# Designing a nanobody against a DUF1579 protein

The target is a DUF1579 domain-containing protein from Hyphomonas.

Target sequence: MITRLLGTYTGTGTWFEDSGRTCRYVISQTITRTPDGFRFAFHHTFENDDPEVDAVFDMVWSTGPLFLLKAGGTELGRGYVLDGFCHYTVELPGNLVEVSCLKTETGLKVWGSASRNKAGHAIAWTETLTG

Starting nanobody, numbered sequentially: DVQLVESGGGLVQPGGSLRLSCAASESFSPGELLAWYRQGPGEQRELVAVIEDESQIKYADSVKGRFTISRDNAKNMVYLLMSNLRPEDTAVYYCNRLFMKPWGQGTQVTVSS

This is the structural model for those sequences.
Amino acid sequence: MITRLLGTYTGTGTWFEDSGRTCRYVISQTITRTPDGFRFAFHHTFENDDPEVDAVFDMVWSTGPLFLLKAGGTELGRGYVLDGFCHYTVELPGNLVEVSCLKTETGLKVWGSASRNKAGHAIAWTETLTG
Amino acid sequence: DVQLVESGGGLVQPGGSLRLSCAASESFSPGELLAWYRQGPGEQRELVAVIEDESQIKYADSVKGRFTISRDNAKNMVYLLMSNLRPEDTAVYYCNRLFMKPWGQGTQVTVSS
């Protein structure tokens, strides 16, 4: 089930703020198998001067296609994997992040949203990754 | 561009307490998520606590009830009050904006009898 998503990916994305602001960014991402699930590791570098993002999520299988999402051992969300598609949430203080990830012939297509960023605005994004 | 300096670590006996401090070179935005992490020898960095404000906090299960994160925006400070310390809490502790780079040098906490 997860096997189709495993790999090393690079690409670009664009986020769109509800204020009308946008920003492009460069992405590197890996999806690897772990003993009890799989790991998303990603790095984002933005065209503006925003701080780089460097995150690791450990997804731990629970029941069937369902998993818990942990960062640094701390449970922050949950999701599922079905037939080359992954969807998950990240529940942060005051902020809900939702991400969908689809395996394509050449890589991944990703889209997501967050209910607020550091400036207090809702934000959505799309990403195209090759790998 | 923002510099983060951790302090307040040291050697403490099991059951003891320490208060860690994190000084930032610039003001934090009110909506920014601030976090404490720790990393033991040979281990991956663990997320210990995350704060937006006093009513919006998340803790790792391993420290819940023993550690308290707080922030003082007027002083550009983030704190971690650690109580009832255990040998397992031995680590280098780091503060940061959640999921952001770069990392500071950290502050060592050692819990041993």

All structures and effects described here are computed, and none has been confirmed by experiment.

## Step 1: p.Leu33Ile + p.Val50Ile

Binder Leu33 in CDR1 rests on target Leu92 and Pro93, and binder Val50 in CDR2 meets the same proline. How does isoleucine fare at both positions?

Predicted affinity decreases, so the starting design remains the incumbent, the best so far. Ile50 still meets target Pro93, but Ile33 reaches only Leu92. Branching nearer the backbone may fit less well at position 33.

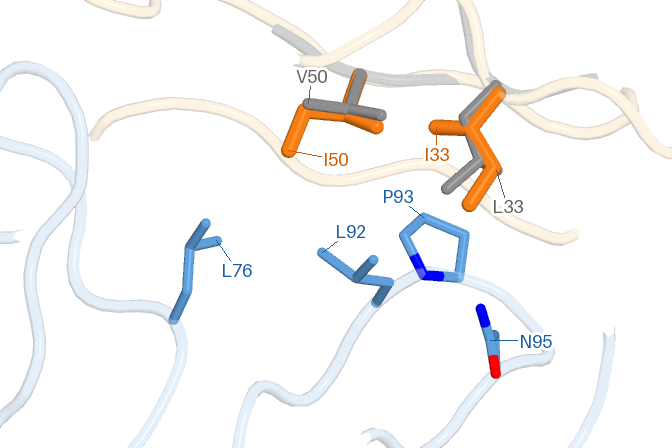
Replacements p.Leu33Ile + p.Val50Ile near target Leu92 and Pro93, with old side chains gray, new ones orange and target residues blue. These views use one predicted model apiece and draw its polar contacts as dashes; only those that persist from model to model count as bonds in the text.

## Step 2: p.Glu32Leu + p.Leu33Met

In CDR1, Glu32 lies against target Lys118, and Leu33 against target Leu92 and Pro93. What follows when both change?

The pair is expected to hurt. Met33 adds target Asn95 to its contacts, but Leu32 finds no lasting partner. In CDR3, Arg97 gains target Pro51 while Met100 leaves target Val53. Removing an acid beside a lysine may be part of the cost.

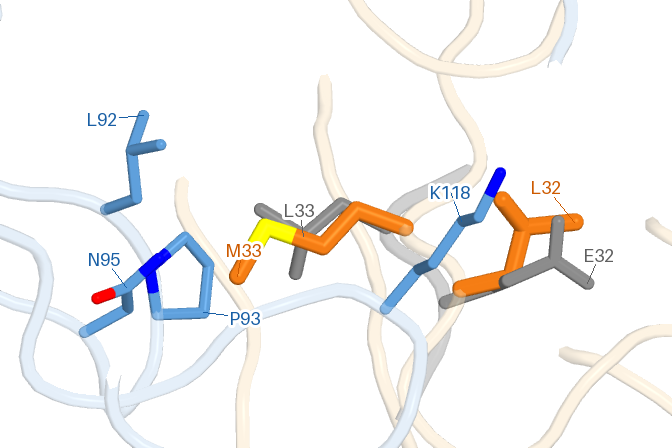
Replacements p.Glu32Leu + p.Leu33Met with target Leu92, Pro93, Asn95 and Lys118.

## Step 3: p.Gln56Tyr + p.Phe99Val

Gln56 in CDR2 touches target Pro93 and hydrogen-bonds to the Gly94 backbone. Phe99 in CDR3 pairs its backbone with target Asp54 and sets its ring against Ala55, Phe57 and Ala71. What do tyrosine and valine do here?

They are predicted to impair binding severely, and the nanobody can no longer be placed reliably. Valine is probably too short for the ring's hydrophobic site, though either replacement could be responsible.

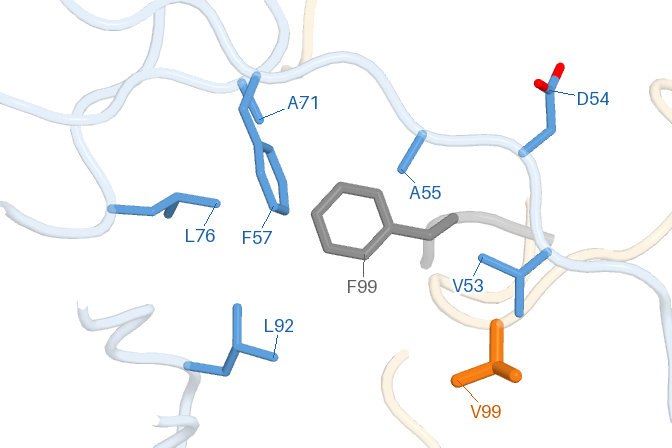
Replacement p.Phe99Val, overlaid on the incumbent's pose, near target Ala55, Phe57 and Ala71.

## Step 4: p.Leu33Ile + p.Ile57Tyr + p.Phe99Tyr

Binder Leu33 covers target Leu92 and Pro93, Ile57 in CDR2 grazes that proline, and binder Phe99 fills the site around target Phe57. How does this combination fare?

Predicted affinity decreases sharply, leaving no trustworthy binding geometry. Tyr99 keeps the ring but adds a hydroxyl, which may be costly to bury among nonpolar groups.

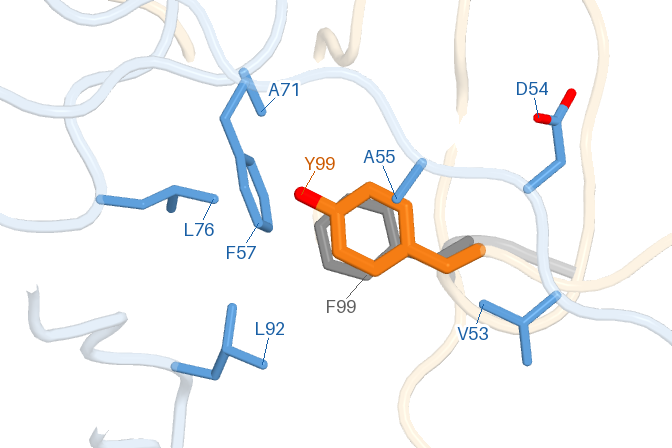
Replacement p.Phe99Tyr with target Ala55, Phe57 and Ala71.

## Step 5: p.Gln56Leu + p.Tyr59Asn + p.Arg97His

Binder Gln56 hydrogen-bonds to target Gly94, while Tyr59 in CDR2 and Arg97 in CDR3 only brush target Thr74 and Pro51, respectively. What comes of replacing all three?

This is expected to hurt greatly, and the modelled complex becomes uncertain. Leucine cannot supply glutamine's side-chain hydrogen bond, which is one possible cause.

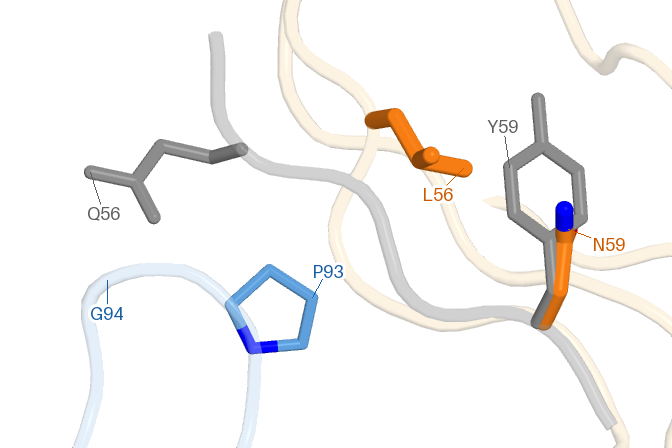
Replacements p.Gln56Leu + p.Tyr59Asn, overlaid on the incumbent's pose, with target Pro93 and Gly94.

## Step 6: p.Leu33Trp + p.Leu98Ile + p.Phe99Ile

Leu33 in CDR1 and Leu98 in CDR3 share target Leu92, and binder Phe99 sits against target Phe57. What happens with other hydrophobic shapes?

Predicted affinity decreases steeply, and no dependable arrangement emerges. Hydrophobicity alone seems insufficient: tryptophan may crowd position 33, and isoleucine lacks phenylalanine's flat face.

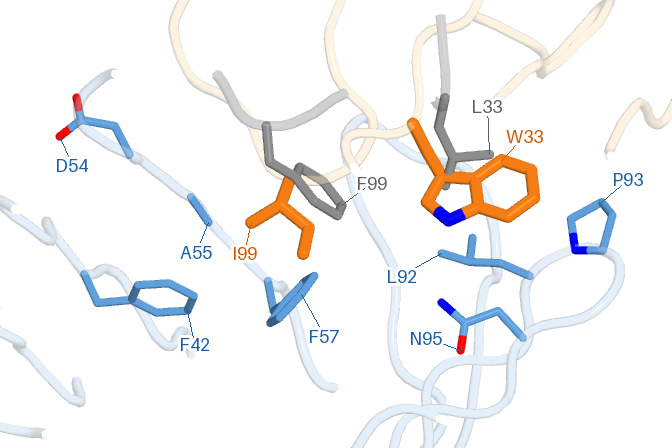
Replacements p.Leu33Trp + p.Phe99Ile with target Phe57, Leu92 and Pro93.

## Step 7: p.Leu33Ile + p.Ile57Val

Binder Leu33 contacts target Leu92 and Pro93, while binder Ile57 just reaches the proline. What is the effect of two conservative replacements?

They are predicted to impair binding. Both new residues keep the old partners, so the contacts do not explain the decline.

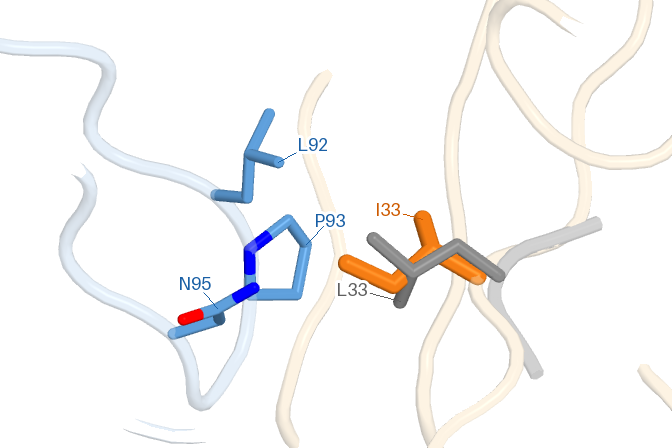
Replacement p.Leu33Ile beside target Leu92, Pro93 and Asn95.

## Step 8: p.Lys58Arg + p.Phe99Tyr

Lys58 in CDR2 lies along target Leu76, and binder Phe99 meets target Ala55, Phe57 and Ala71. What if each gives way to a close relative?

The change is expected to hurt badly, and the nanobody's placement is unresolved. With the charge at position 58 preserved, suspicion again falls on the Tyr99 hydroxyl, although its effect is not isolated.

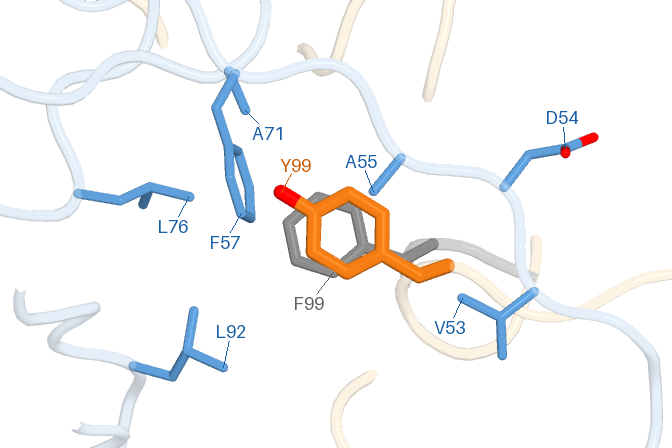
Replacement p.Phe99Tyr among target Ala55, Phe57, Ala71 and Leu76.

## Step 9: p.Val50Ile + p.Tyr59Phe + p.Leu98Gly

Binder Val50 touches target Pro93, binder Tyr59 skims target Thr74, and binder Leu98 leans on target Leu92. How does the interface respond?

Predicted affinity decreases. Ile50 and Phe59 keep the old contacts, but Gly98 has no side chain to offer, and binder Met100 leaves target Val53. These losses may outweigh the gains, which include binder Phe99 reaching target Leu92 and binder Lys101 forming a salt bridge with target Asp54.

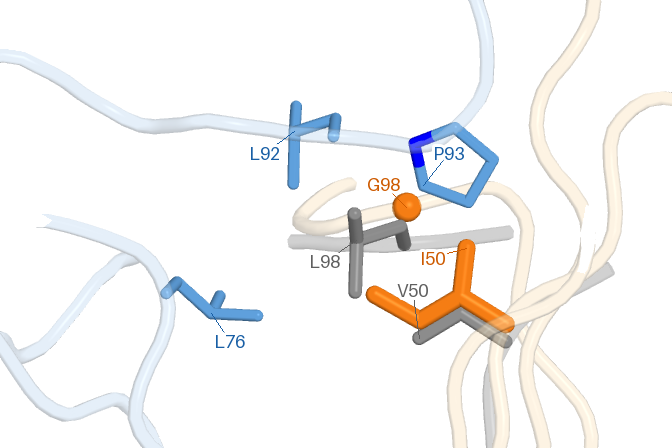
Replacements p.Val50Ile + p.Leu98Gly with target Leu76, Leu92 and Pro93.

## Step 10: p.Phe28Ile + p.Glu52Ser + p.Gln56Ile

Phe28 in CDR1 has no consistent target partner. In CDR2, Glu52 forms a salt bridge with target Arg116, and Gln56 hydrogen-bonds to target Gly94. Where does this set lead?

It is predicted to impair binding strongly. Ser52 and Ile56 both touch target Pro93, but the polar links are gone. Framework Leu47 also loses its backbone bond to target Gly72, while binder Ala60 gains one to target Thr74. Leaving target Arg116 and Gly94 without substitute partners plausibly contributes.

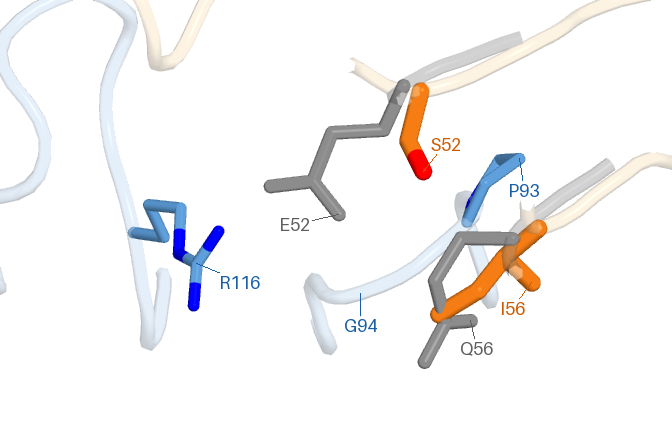
Replacements p.Glu52Ser + p.Gln56Ile with target Pro93, Gly94 and Arg116.

## Step 11: p.Val50Phe + p.Glu52Tyr + p.Leu98Ile

Binder Val50, Glu52 and Leu98 engage target Pro93, Arg116 and Leu92, respectively. What do two rings and an isoleucine bring?

Together they are expected to hurt. Phe50 adds target Leu76, and Tyr52 lies against target Arg116 with a hydrogen bond. Ile98 nearly loses target Leu92, which binder Phe99 now reaches. The extra packing may not repay the missing charge pair.

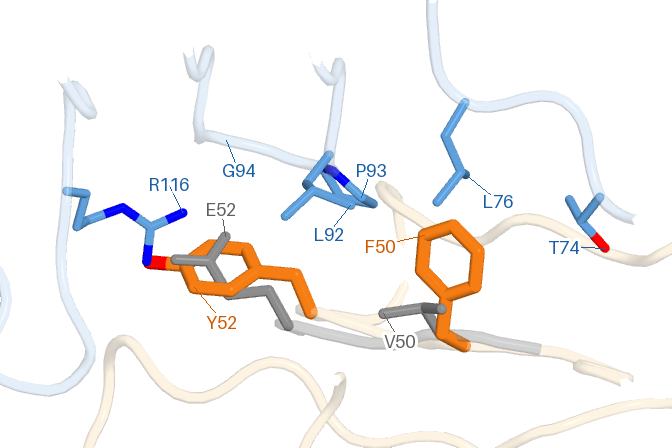
Replacements p.Val50Phe + p.Glu52Tyr with target Leu76, Pro93 and Arg116.

## Step 12: p.Ser29Asp + p.Leu33Ile + p.Phe99Tyr

In CDR1, Ser29 grazes target Lys118 and Leu33 covers target Leu92 and Pro93, while binder Phe99 adjoins target Phe57. How does this trio, with its added acid, perform?

Predicted affinity decreases greatly, with no credible docking to inspect. Every variant carrying Tyr99 behaves this way, which points toward the hydroxyl without proving it responsible.

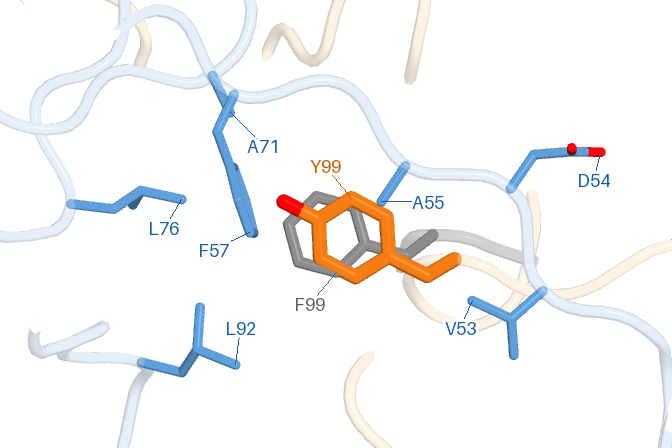
Replacement p.Phe99Tyr near target Asp54, Ala55 and Phe57.

## Step 13: p.Ser29Leu + p.Gly31Ala + p.Lys101Arg

Ser29 and Gly31 in CDR1 only brush target Lys118. Lys101 in CDR3 touches target His43 and Asp54 and pairs its backbone with target Glu52. What do larger side chains do?

Predicted affinity increases, and this design becomes the incumbent. Leu29 and Ala31 settle against target Lys118, with Ala31 adding a bond between the backbones. Arg101 keeps lysine's contacts and forms salt bridges with target Glu52 and Asp54, probably because its broad guanidinium group can span both acids. Either loop may supply the gain.

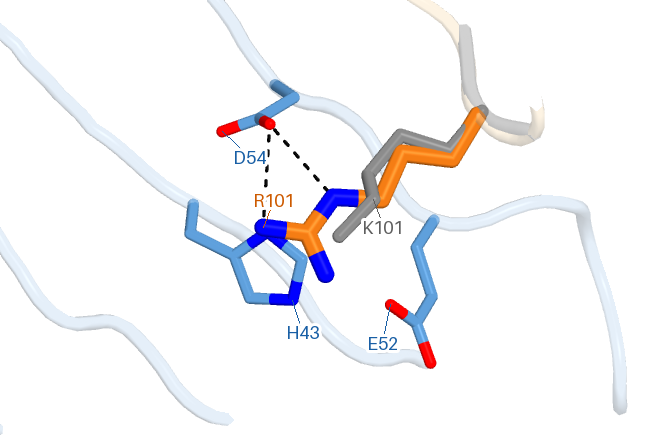
Replacement p.Lys101Arg with target His43, Glu52 and Asp54.

## Step 14: p.Pro30Asp + p.Arg97His + p.Arg101Phe

In the new incumbent, Pro30 in CDR1 skims target Lys118, binder Arg97 rests on target Pro51, and binder Arg101 bridges target Glu52 and Asp54. What does a shift toward negative charge do?

It is expected to hurt severely, and the binding mode becomes unclear. Phenylalanine cannot pair with the target's acids, which is a likely contributor.

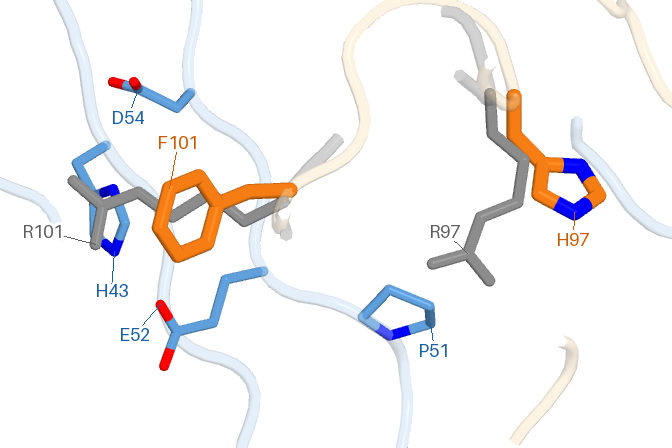
Replacements p.Arg97His + p.Arg101Phe with target His43, Pro51, Glu52 and Asp54.

## Step 15: p.Lys58Leu + p.Arg97Ile

Binder Lys58 lies on target Leu76 and now hydrogen-bonds to the Glu75 backbone, while binder Arg97 meets target Pro51. How do nonpolar residues compare?

Predicted affinity decreases markedly. Leu58 touches target Leu76 and Pro93 but forfeits the hydrogen bond, and Ile97 disengages. Binder Arg101 also loses its backbone bond to target Glu52, suggesting that the disturbance spreads along CDR3.

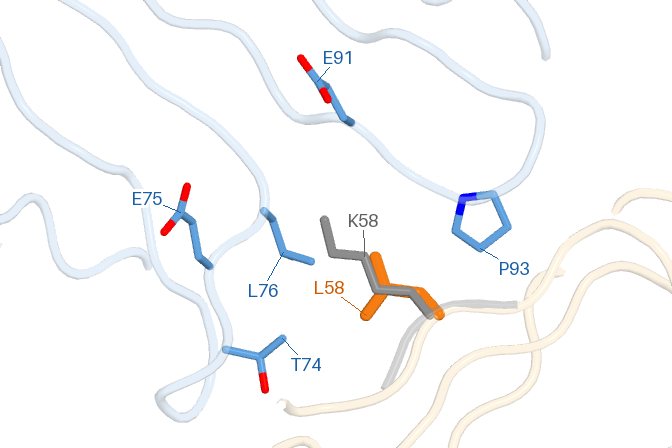
Replacement p.Lys58Leu beside target Glu75, Leu76 and Pro93.

## Step 16: p.Leu29Lys + p.Gln56Asn + p.Phe99Val

Binder Leu29 contacts target Lys118, binder Gln56 bonds to target Gly94, and binder Phe99 nestles by target Phe57. What results from a new charge and two shorter side chains?

The set is predicted to impair binding heavily, and the model settles on no reliable complex. Charge repulsion at position 29, reduced reach at 56 and the missing ring at 99 could each contribute.

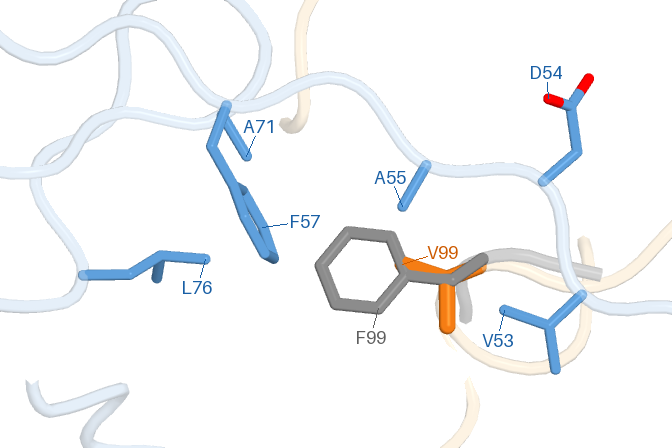
Replacement p.Phe99Val with target Ala55, Phe57 and Ala71.

## Step 17: p.Pro30Arg + p.Arg101Tyr

Binder Pro30 lightly touches target Lys118, and binder Arg101 pairs with target Glu52 and Asp54. What if CDR1 gains an arginine as CDR3 gives one up?

A large decrease in predicted affinity follows. Arg30 sits near the like-charged target Arg116, and Tyr101 retains only the backbone bond to target Glu52. Binder Leu47 also stops packing against target Gly72. Both replacements appear to spoil the match of charges.

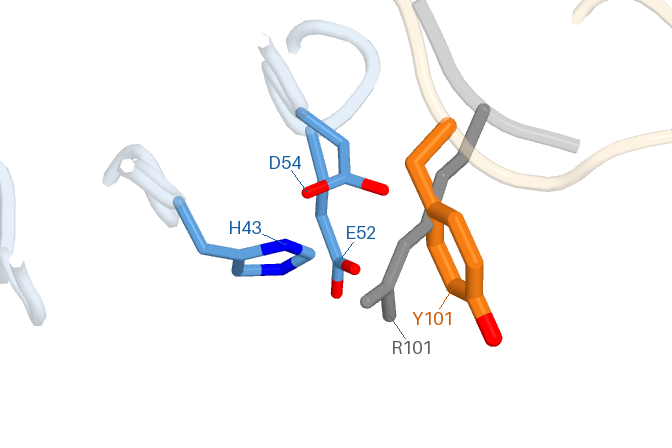
Replacement p.Arg101Tyr with target His43, Glu52 and Asp54.

## Step 18: p.Glu52Ser + p.Asp53Thr

In CDR2, binder Glu52 forms a salt bridge with target Arg116, while binder Asp53 has no regular target partner. What happens when both become neutral?

The pair is predicted to improve binding and is kept. Ser52 rests on target Pro93, Thr53 stays free of the target, and binder Met100 leaves target Val53. Binder Glu54 takes over the bridge to target Arg116. That handover, absent in step 10, may explain why serine is acceptable here.

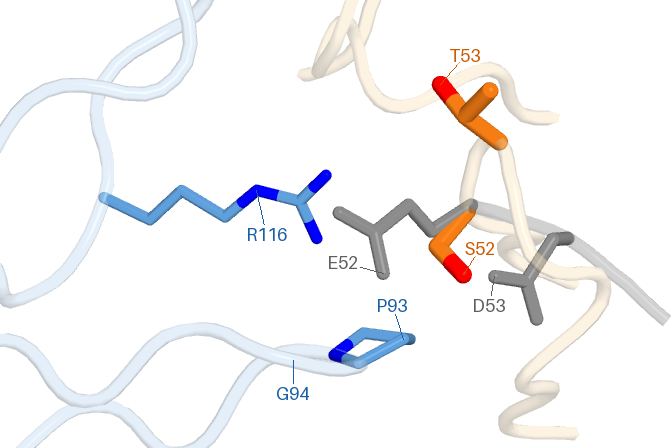
Replacements p.Glu52Ser + p.Asp53Thr with target Pro93, Gly94 and Arg116.

## What the predictions favor

The best design comes from step 18 and carries p.Ser29Leu + p.Gly31Ala + p.Glu52Ser + p.Asp53Thr + p.Lys101Arg. Its predicted affinity is far above that of the start, and its interface is modelled with confidence.

Final sequence: DVQLVESGGGLVQPGGSLRLSCAASESFLPAELLAWYRQGPGEQRELVAVISTESQIKYADSVKGRFTISRDNAKNMVYLLMSNLRPEDTAVYYCNRLFMRPWGQGTQVTVSS

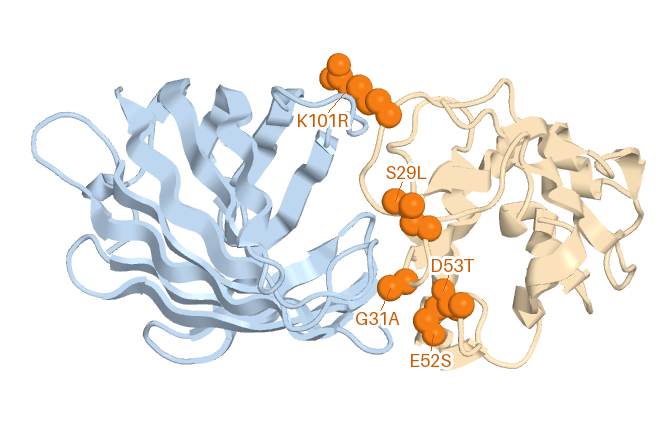
The final complex, with the target pale blue, the binder pale orange and side chains that differ from the start as orange spheres.

The predictions favor a CDR3 that pairs its backbone with target Glu52 and Asp54. It carries phenylalanine at binder position 99 for the hydrophobic site around target Phe57, and arginine at 101 for the two acids.

Around target Leu92 and Pro93, they favor medium-sized aliphatic residues: binder Leu33, Val50 and Leu98. Binder Gln56 and Lys58 add hydrogen bonds to the target backbone, and framework Leu47 holds target Gly72 and Thr74. Target Lys118 suits packing by binder Leu29, Ala31 and Glu32, while target Arg116 appears to want an acid in CDR2, at position 52 or 54.

Because replacements always come in groups, individual preferences remain inferences. The predictions argue against changing binder Phe99 or Leu33, putting aromatics at 101, making 56 or 58 nonpolar, and placing positive charge beside target Arg116 and Lys118.